Working through antibody heavy-chain and light-chain changes against FeoA

The target here is FeoA from Candidatus Koribacter versatilis, a small bacterial protein from a family linked to ferrous iron uptake. The sequence used may be only one domain of it.

Target sequence: MAAKAAARKPGVSLDRVPNHTEIEIVALPNDVEHVKMLGQLGIREEERAHVRAIAPMGGPILLEIGGSAVAIARGVAKRIRVRVV

The site combines three kinds of surface. A helix contributes Met37, Gln40 and Leu41. Strands contribute Arg52, Ala53, Ala55, Gly59, Pro60, Leu62, Glu64, Ser68, Ala69, Val70 and Ala71. Loops supply Pro56, Met57, Gly58 and Gly67. Much of this is small or greasy, with a positive charge at Arg52 and a negative one at Glu64.

The binder is an antibody Fv, meaning one heavy-chain and one light-chain variable domain. Residues are numbered sequentially along each chain, not by an antibody scheme.

Starting binder sequence: VH: QVQLVQSGAEVKETGESLNISCKVSGNSFTRSSISWVRQMPGNGLEWMGRIDPGDSDTNYRPSFQGHVTISADKSTSTAYLQWRSLKASDTAMYYCARAQKLYGPFFLTDIGFEIWGQGTMVTVSS VL: EIVMTQSPLTLPVTPGAPASISCRSSQSLLNSLRLNALDWYLQKPGQSPQLLIYLASIRSSGVPDRFSGSGSGTDFTLKISRVEAEDVGVYYCMQNYNGVDFGQGTRLEIK

Structure prediction before any mutation:
């Protein structure tokens, strides 16, 4: 039943999304450690979020998800795919 | 929409007890940190302490430890600042303020006091 | 306890002119994710404090873009590019890196 897995949906990396933007999480990094950590922060596929701020000089991206504020390191954000809503 | 509504002004005498309240409207009481901030007449702002209503964890500025008690009632979404025995130097405006928590992979901190109550003036005469 | 020192303590400004307020902390407010735990608040006459800037440089919702924050570590600045009459009040910096400490305040006045 995996002969025709759906192609990965297009999206942009989270680090390229402008400030004050509503997004939907499309894909997470492939490694198990990051998926577990992000899930504990509420970051899962199909989850809606708001980009509150982007810290300068390579600093983190601040998201609002489910009423909580979360800081995502820029290197991790580069590997999270999102759709602008 | 979150609002913080404080109890009304108080006129008291030294040695009396007092309990002032801060009611949080909306559905975020247990996900917040509620702080109390004192402003003595003609002076700046002074943080007194905070409570995390979700687990009732409290922290006090050392100068207020033992003089005041901060508590919360989850069933009424209300935080409290309490004195057993007021001093004249307790004459001040008292604000409650809410901070939203910021989570990271290896830390938890507050973002800042985005929402403030209207203040409760407490006047303590000798 | 982190000592927060503001300057100047009183700032008279001509309407339309820029204004700048300095805040220095006795220790670094920068965390391991490069976030500075430094806020700016305005208390207008007779009102509760209101948040202007958090994490040193991020404007709170509804704050006009003439307000900006900058700095890192121990030295921070609030700037108002063009002061308006409604900006009158006392400005406080605040750290929430370890406990909470406010600066002494800067009274902005229109001359």
């Amino acid at each position: 039943m995996a002969a025709k897995a759906a192609a990965r949906k297009p999206g942009v990396s989270l680090d390229r999304v402008p400030n004050h933007t509503e997004i939907e999480i499309v894909a997470l990094p492939n490694d198990v450690e990051h998926v577990k950590m992000l899930g504990q922060l509420g970051i899962r596929e199909e989850e809606r979020a708001h980009v509150r701020a982007i810290a300068p000089m390579g600093g983190p991206i601040l998201l609002e998800i489910g009423g909580s504020a979360v800081a995502i390191a820029r290197g991790v954000a580069k590997r999270i795919r999102v759709r602008v809503v | 929409q979150v609002q913080l509504v404080q109890s009304g002004a108080e006129v008291k005498e030294t040695g009396e007890s007092l309990n002032i309240s801060c009611k949080v409207s909306g559905n975020s009481f247990t996900r917040s940190s509620i702080s109390w901030v004192r402003q003595m007449p003609g002076n700046g702002l002074e943080w007194m302490g905070r409570i995390d209503p979700g687990d009732s964890d409290t922290n006090y500025r050392p100068s207020f430890q033992g003089h005041v008690t901060i508590s919360a009632d989850k069933s009424t979404s209300t935080a409290y600042l309490q004195w057993r025995s007021l001093k004249a130097s307790d004459t001040a405006m008292y604000y409650c303020a809410r901070a939203q928590k910021l989570y990271g992979p290896f830390f938890l901190t507050d973002i800042g006091f985005e929402i403030w109550g209207q203040g409760t003036m407490v006047t303590v005469s000798s | 306890e982190i000592v927060m020192t503001q300057s100047p303590l009183t700032l008279p400004v001509t309407p339309g002119a820029p204004a700048s307020i300095s805040c220095r902390s006795s220790q670094s407010l920068l965390n391991s994710l490069r976030l500075n735990a430094l806020d700016w608040y305005l208390q207008k006459p007779g009102q509760s404090p209101q948040l202007l800037i958090y994490l040193a440089s991020i404007r709170s919702s509804g704050v006009p873009d003439r307000f900006s924050g900058s700095g890192s570590g121990t030295d921070f600045t609030l700037k108002i590019s063009r002061v308006e009459a409604e900006d009158v009040g006392v400005y406080y910096c605040m750290q929430n890196y370890n406990g909470v400490d406010f600066g002494q305040g800067t009274r902005l006045e229109i001359k």

Every structure and every binding effect described below was computed, not measured in a lab. The starting binder had no reliably predicted placement on the target. "The parent sequence" means the best design so far, and each candidate was compared with the parent of its moment.

1. The first candidate combined heavy-chain Y103N, in CDR-H3, with light-chain Y54D, in the framework. The Y103N/Y54D variant showed reduced predicted binding to the target, so the parent sequence stayed as it was. Neither the old tyrosines nor their replacements had a dependable modelled position against FeoA, so the contacts cannot explain the drop. In general terms, both changes gave up a large aromatic ring for a small polar or charged group.

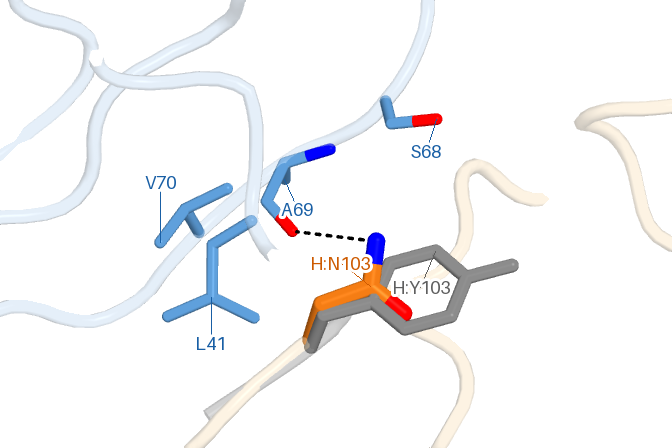
Heavy-chain Y103N near target Leu41, Ser68, Ala69 and Val70, with the old side chain in gray, the new one in orange and the target's residues in blue. The close-ups each come from a single predicted structure, whose polar contacts are dashed; the text follows the consensus of the predictions, so the two can differ.

2. This candidate changed two neighbors in CDR-H3, heavy-chain Y103R and G104A. It would seem that Y103R with G104A leaves predicted affinity for the target far higher, and the pair became part of the parent sequence. The model now had a confident interface. The Arg103 side chain hydrogen-bonded to the backbone of target Gln40 and lay against Leu41, while the backbone of residue 103 paired with the backbones of Ala69 and Ala71. Ala104 made only light contact with Leu41 and Ala71. Arginine is long, and can offer both polar and nonpolar contact, which may be why it suited this spot. The two changes came together, though, so the gain cannot be assigned to either one.

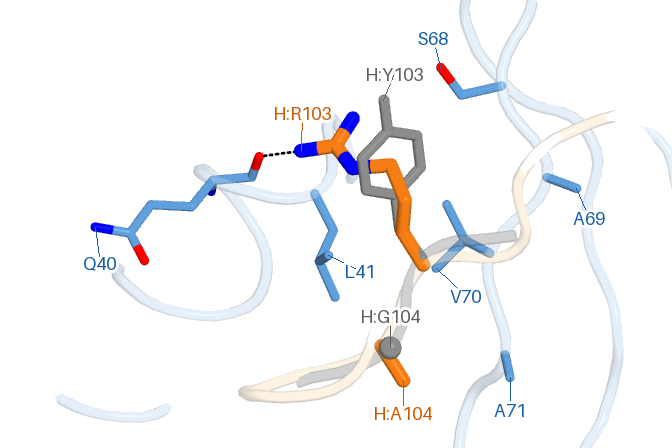
Heavy-chain Y103R and G104A near target Gln40, Leu41, Ser68, Ala69, Val70 and Ala71.

3. Next came heavy-chain R103L, at the CDR-H3 position just described, with light-chain S57H in CDR-L2. R103L with S57H, when placed in the parent sequence, unfavorably shifts predicted binding to the target, and it was not kept. Leu103 held on to the backbone pairing with Ala69 and Ala71 but lost the side-chain bond to Gln40 and the contact with Leu41. On the light chain, His57 rested more fully against Pro56 than Ser57 had. That extra contact evidently did not make up the difference, and a likely reason is that leucine has no polar group to offer Gln40.

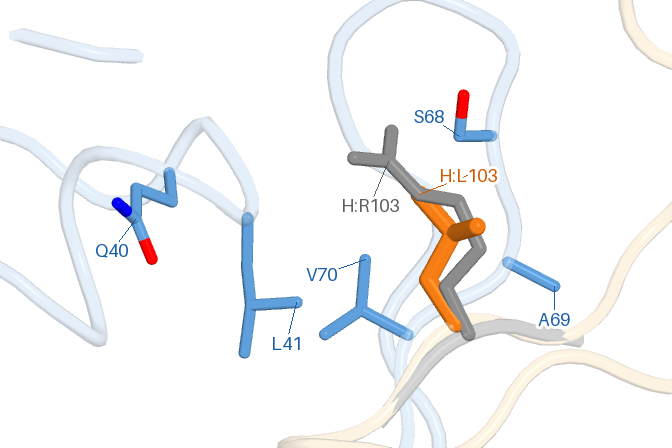
Heavy-chain R103L near target Gln40, Leu41, Ser68, Ala69 and Val70.

4. This candidate moved to the light chain, with L35N in CDR-L1 and L55I in CDR-L2. Were the binder to take on L35N and L55I, the result would be a large loss of predicted binding, so the parent sequence stood. In the parent, Leu35 packed against target Pro60 and Leu55 lightly touched Leu62. With both changes, the model no longer placed the binder with confidence. Putting polar asparagine where a greasy side chain met proline probably hurt, but L55I was never tried alone and its share is unknown.

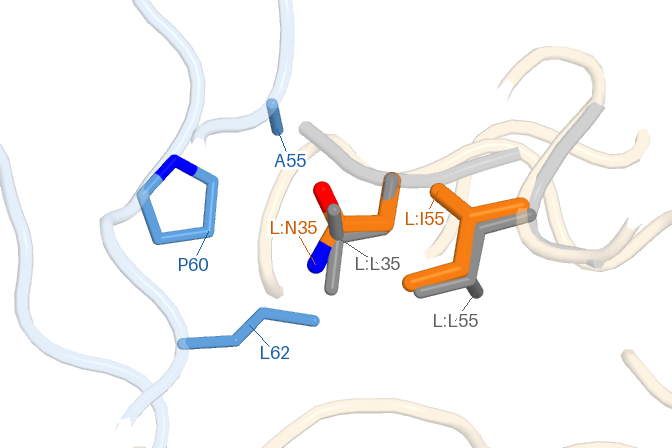
Light-chain L35N and L55I, laid onto the earlier design's pose, near target Ala55, Pro60 and Leu62.

5. Here heavy-chain P105N, in CDR-H3, was paired with light-chain Y54W, in the framework. Our model suggests that P105N with Y54W strongly hinders recognition of the target, and the candidate was dropped. Pro105 had been sitting against Met37 and Leu41 on the target's helix, and Tyr54 had been hydrogen-bonded to Arg52. Neither contact could be relied on afterward. Polar asparagine is a poorer match than proline for a greasy patch, which may be part of the answer, but the two changes were not separated.

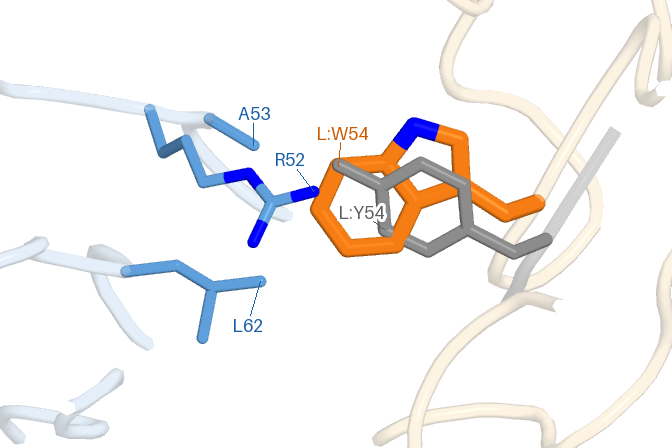
Light-chain Y54W near target Arg52, Ala53 and Leu62.

6. Two more CDR-H3 positions changed together, heavy-chain L102R and I111V. The L102R/I111V variant showed greatly reduced predicted binding to the target, leaving the parent sequence in place. Leu102 had been buried against Leu62, Ala69, Val70 and Ala71, while Ile111 only brushed Arg52 and Ala69. The confident placement disappeared. A charged arginine among those nonpolar neighbors is the likelier problem, since I111V is a mild trim of one greasy side chain to another, but that remains an inference.

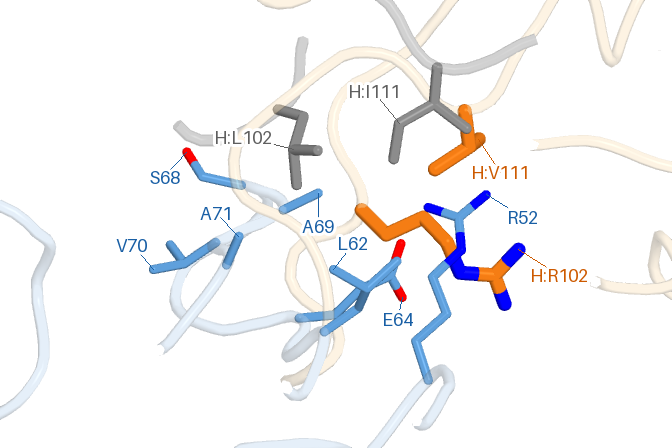
Heavy-chain L102R and I111V, laid onto the earlier design's pose, near target Arg52, Leu62, Glu64, Ser68, Ala69, Val70 and Ala71.

7. This candidate made a single change, heavy-chain D55N in CDR-H2. It would seem that D55N leaves predicted affinity for the target higher, and Asn55 was carried forward in the parent sequence. Residue 55 had no lasting contact with FeoA either before or after. The change removed a negative charge while keeping a similar size, but the contacts do not show why that helped.

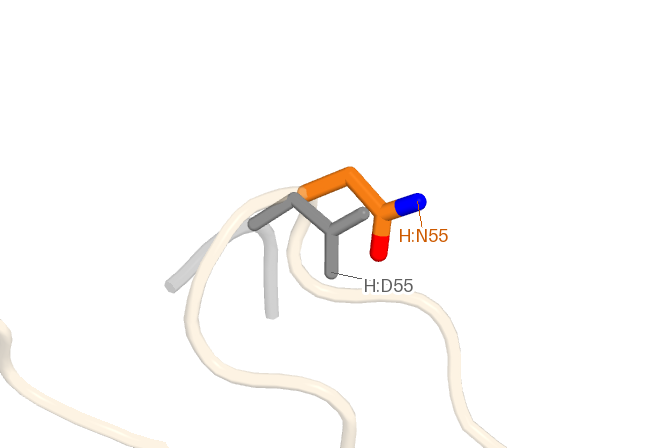
Heavy-chain D55N, with no target residue close enough to be drawn.

8. Two charged CDR-H3 residues were then reversed, as heavy-chain K101D and E114K. K101D with E114K, when placed in the parent sequence, shifts predicted binding to the target very unfavorably, and neither change was retained. Lys101 had made only slight contact with Ala69, but Glu114 had formed a salt bridge with target Arg52. The modelled interface was no longer confident. Lysine at 114 would set positive against positive, a plausible cause, though K101D may have added to the damage.

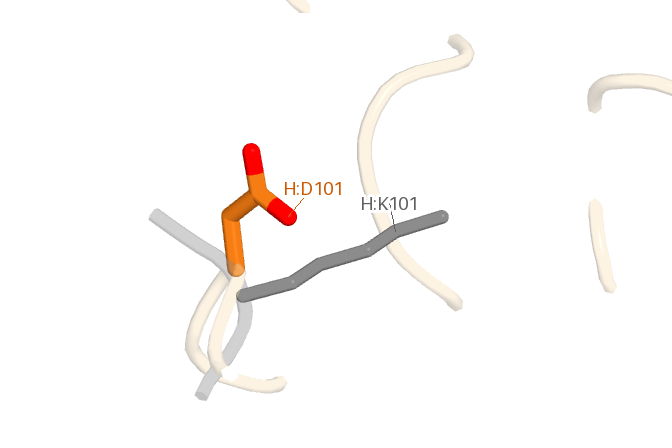
Heavy-chain K101D, with no target residue close enough to be drawn.

9. Heavy-chain R103K, in CDR-H3, was tried together with light-chain L35S, in CDR-L1. Were the binder to take on R103K and L35S, the result would be a large loss of predicted binding, and the parent sequence was unchanged. Lys103 kept the backbone pairing with Ala69 and Ala71 but not the side-chain bond to Gln40 or the packing on Leu41. Ser35 only grazed Pro60, where Leu35 had packed. Light-chain Ser57 settled on Pro56 and Ile58 on Ala55, without rescuing the prediction. Positive charge at 103 therefore did not preserve arginine's contacts, and the smaller, polar serine probably covered Pro60 less well.

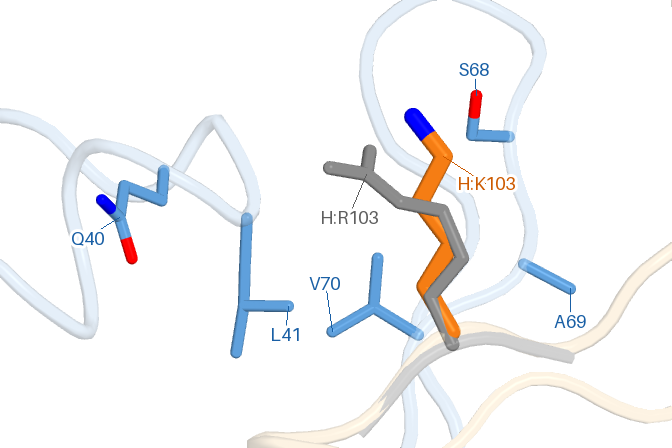
Heavy-chain R103K near target Gln40, Leu41, Ser68, Ala69 and Val70.

10. The single change here was heavy-chain R31K in CDR-H1. Our model suggests that R31K does not appreciably affect recognition of the target, and the parent sequence kept Arg31. Both side chains hydrogen-bonded to the backbone of target Gly66. Because both are long and positively charged, the swap was probably a conservative one at this position.

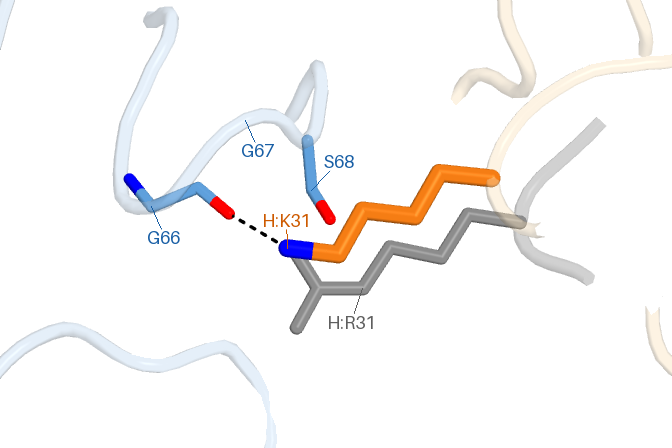
Heavy-chain R31K near target Gly66, Gly67 and Ser68.

11. This candidate returned to CDR-H3 with heavy-chain L102M alone. The L102M variant showed reduced predicted binding to the target, so Leu102 stayed in the parent sequence. Met102 still packed on Leu62, Ala69 and Ala71 but lost its contact with Val70. Methionine is also greasy, so the difference probably lies in how its longer, unbranched side chain filled the space.

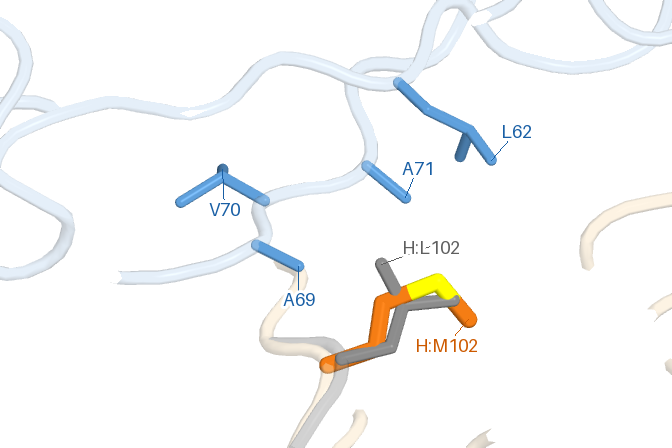
Heavy-chain L102M near target Leu62, Ala69, Val70 and Ala71.

12. Heavy-chain R103L came back, this time with light-chain L35M in CDR-L1. It would seem that R103L with L35M leaves predicted affinity for the target far lower, and the parent sequence was kept. As before, Leu103 retained the backbone pairing but lost the contacts with Gln40 and Leu41. Met35 still packed on Pro60, and heavy-chain Arg31 picked up contact with Gly67. The missing arginine contacts are the clearest visible loss, although the light-chain change may also have mattered.

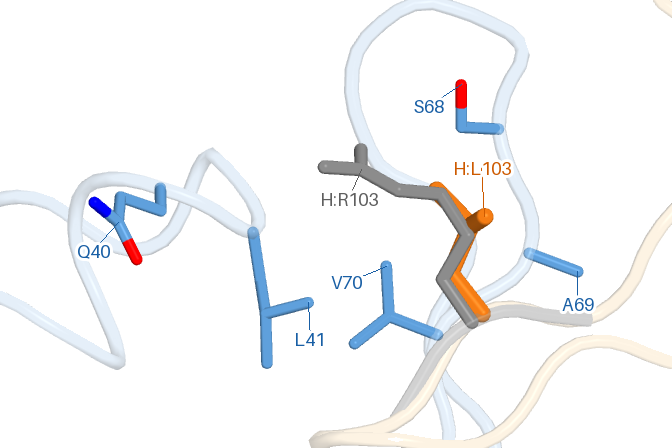
Heavy-chain R103L near target Gln40, Leu41, Ser68, Ala69 and Val70.

13. Heavy-chain R103M tested the same CDR-H3 position without a partner. R103M, when placed in the parent sequence, unfavorably shifts predicted binding to the target, so Arg103 remained. Met103 preserved the backbone pairing with Ala69 and Ala71, yet the bond to Gln40 and the packing on Leu41 were gone. With no second change to share the blame, this points to the arginine side chain itself: methionine is long, but it lacks arginine's charge and strong polarity.

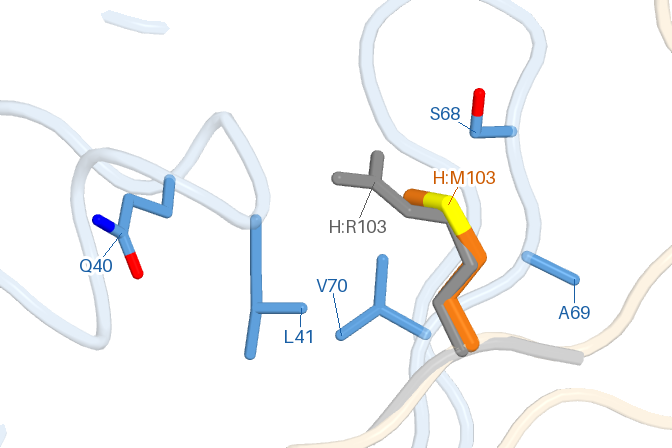
Heavy-chain R103M near target Gln40, Leu41, Ser68, Ala69 and Val70.

14. This candidate changed two bulky, greasy CDR-H3 residues, as heavy-chain F106G and L108T. Were the binder to take on F106G and L108T, the result would be an improvement in predicted binding, and both entered the parent sequence. None of the four side chains, old or new, made a lasting contact with FeoA. The contacts therefore do not account for the gain, nor can it be divided between the two changes.

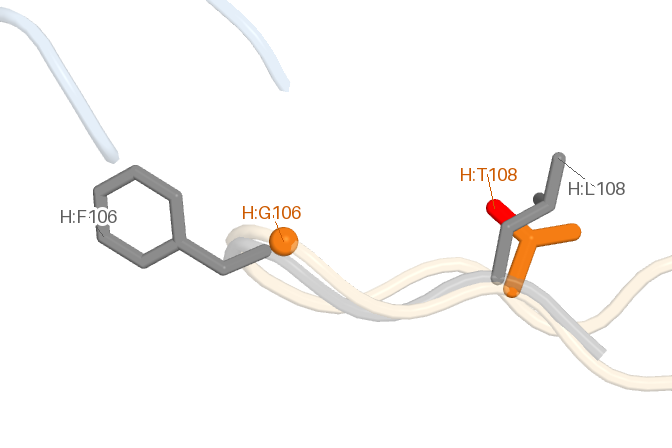
Heavy-chain F106G and L108T, with no target residue close enough to be drawn.

15. Heavy-chain L102I was a single change at the buried CDR-H3 leucine. Our model suggests that L102I hinders recognition of the target, and the parent sequence kept Leu102. Ile102 still packed on Leu62 and Ala71 but no longer on Ala69 or Val70. Nearby, heavy-chain Gln100 lost its hydrogen bond to Glu64. Isoleucine is as greasy as leucine but branches differently, so shape seems the likelier issue.

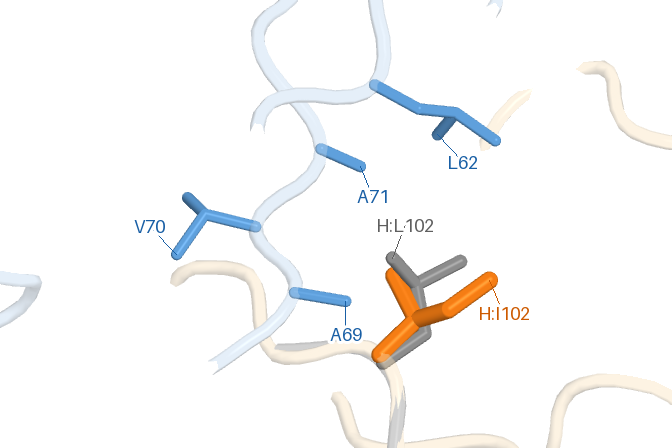
Heavy-chain L102I near target Leu62, Ala69, Val70 and Ala71.

16. Heavy-chain E114D, in CDR-H3, was combined with light-chain I58W, in CDR-L2. The E114D/I58W variant showed greatly reduced predicted binding to the target, and the parent sequence was left alone. Trp58 spread over Ala53, Ile54, Ala55 and Leu62, where Ile58 had packed only on Ala53. Asp114, however, no longer held the salt bridge to Arg52. Aspartate has the same charge as glutamate but is shorter, which may explain that loss. Whether the bulky tryptophan also did harm cannot be told from this pair.

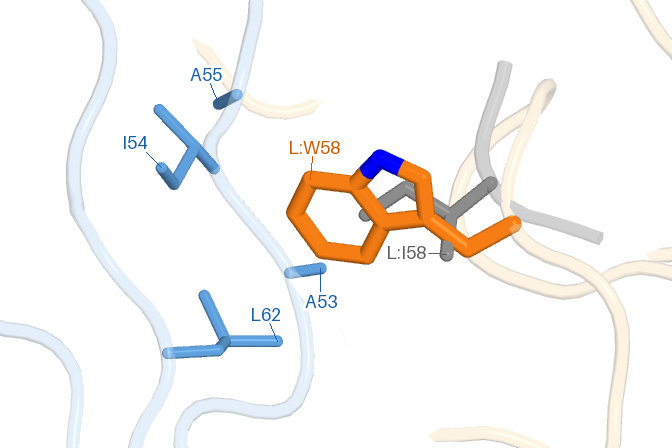
Light-chain I58W near target Ala53, Ile54, Ala55 and Leu62.

17. Light-chain L33V was a single change in CDR-L1. It would seem that L33V leaves predicted affinity for the target about where it was, and the parent sequence kept Leu33. Leu33 had lightly touched Pro60 and Ala71, and Val33 kept only the touch on Pro60. Both residues are nonpolar, and so slight a contact probably had little to lose.

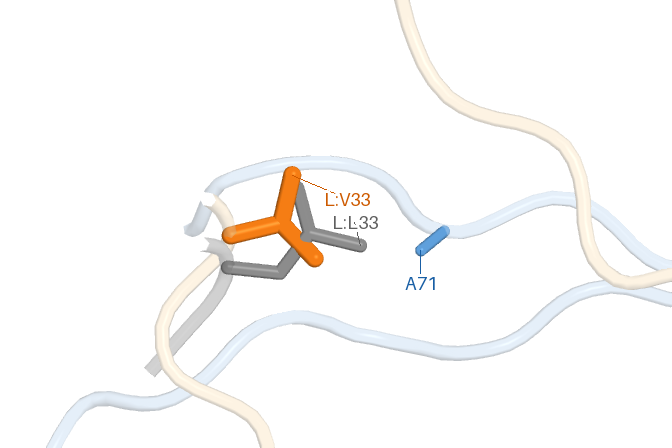
Light-chain L33V near target Ala71.

The best design overall was therefore the parent sequence reached with F106G and L108T. It carries heavy-chain D55N, Y103R, G104A, F106G and L108T, and its predicted binding is far better than that of the starting binder.

Final binder sequence: VH: QVQLVQSGAEVKETGESLNISCKVSGNSFTRSSISWVRQMPGNGLEWMGRIDPGNSDTNYRPSFQGHVTISADKSTSTAYLQWRSLKASDTAMYYCARAQKLRAPGFTTDIGFEIWGQGTMVTVSS VL: EIVMTQSPLTLPVTPGAPASISCRSSQSLLNSLRLNALDWYLQKPGQSPQLLIYLASIRSSGVPDRFSGSGSGTDFTLKISRVEAEDVGVYYCMQNYNGVDFGQGTRLEIK

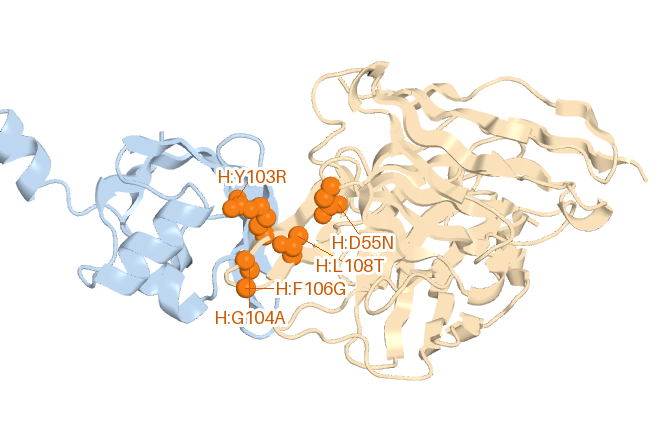
The whole final complex, with the target in pale blue, the binder in pale orange and the side chains that differ from the start as orange spheres.

What does this target want from a binder? The predictions favor a heavy-chain CDR-H3 that does most of the work. At 103 they favor arginine, whose side chain reaches the Gln40 backbone and Leu41. Leucine, lysine and methionine all lost those contacts, and methionine did worse on its own. At 102 they favor leucine against Leu62, Ala69, Val70 and Ala71. Methionine and isoleucine each cost predicted binding alone, so greasiness is not enough, and arginine fared very badly, though alongside another change.

At 114 the predictions favor glutamate, paired with Arg52. Both the reversed charge and the shorter aspartate lost that salt bridge, but always with a second change present. Proline at 105, against Met37 and Leu41, looks worth keeping, with the same doubt. Gln100, bonded to Arg52 and Glu64, was never changed directly.

The light chain seems to play a supporting role. Leu35 covers Pro60, and polar replacements there coincided with large predicted losses. Tyr54 bonds to Arg52, Ile58 packs on Ala53, and the Arg34 side chain bonds to the Met57 backbone. None of these was tested cleanly, so a cautious designer would leave them alone. Conservative swaps at heavy-chain 31 and light-chain 33 look tolerated.

The main things to avoid are charge in the greasy pocket around heavy-chain 102, positive charge facing Arg52, and trading a specific contact for more bulk elsewhere. Finally, positions that never touch the target still deserve attention: heavy-chain 55, and 106 with 108, gave predicted gains that the contacts do not explain.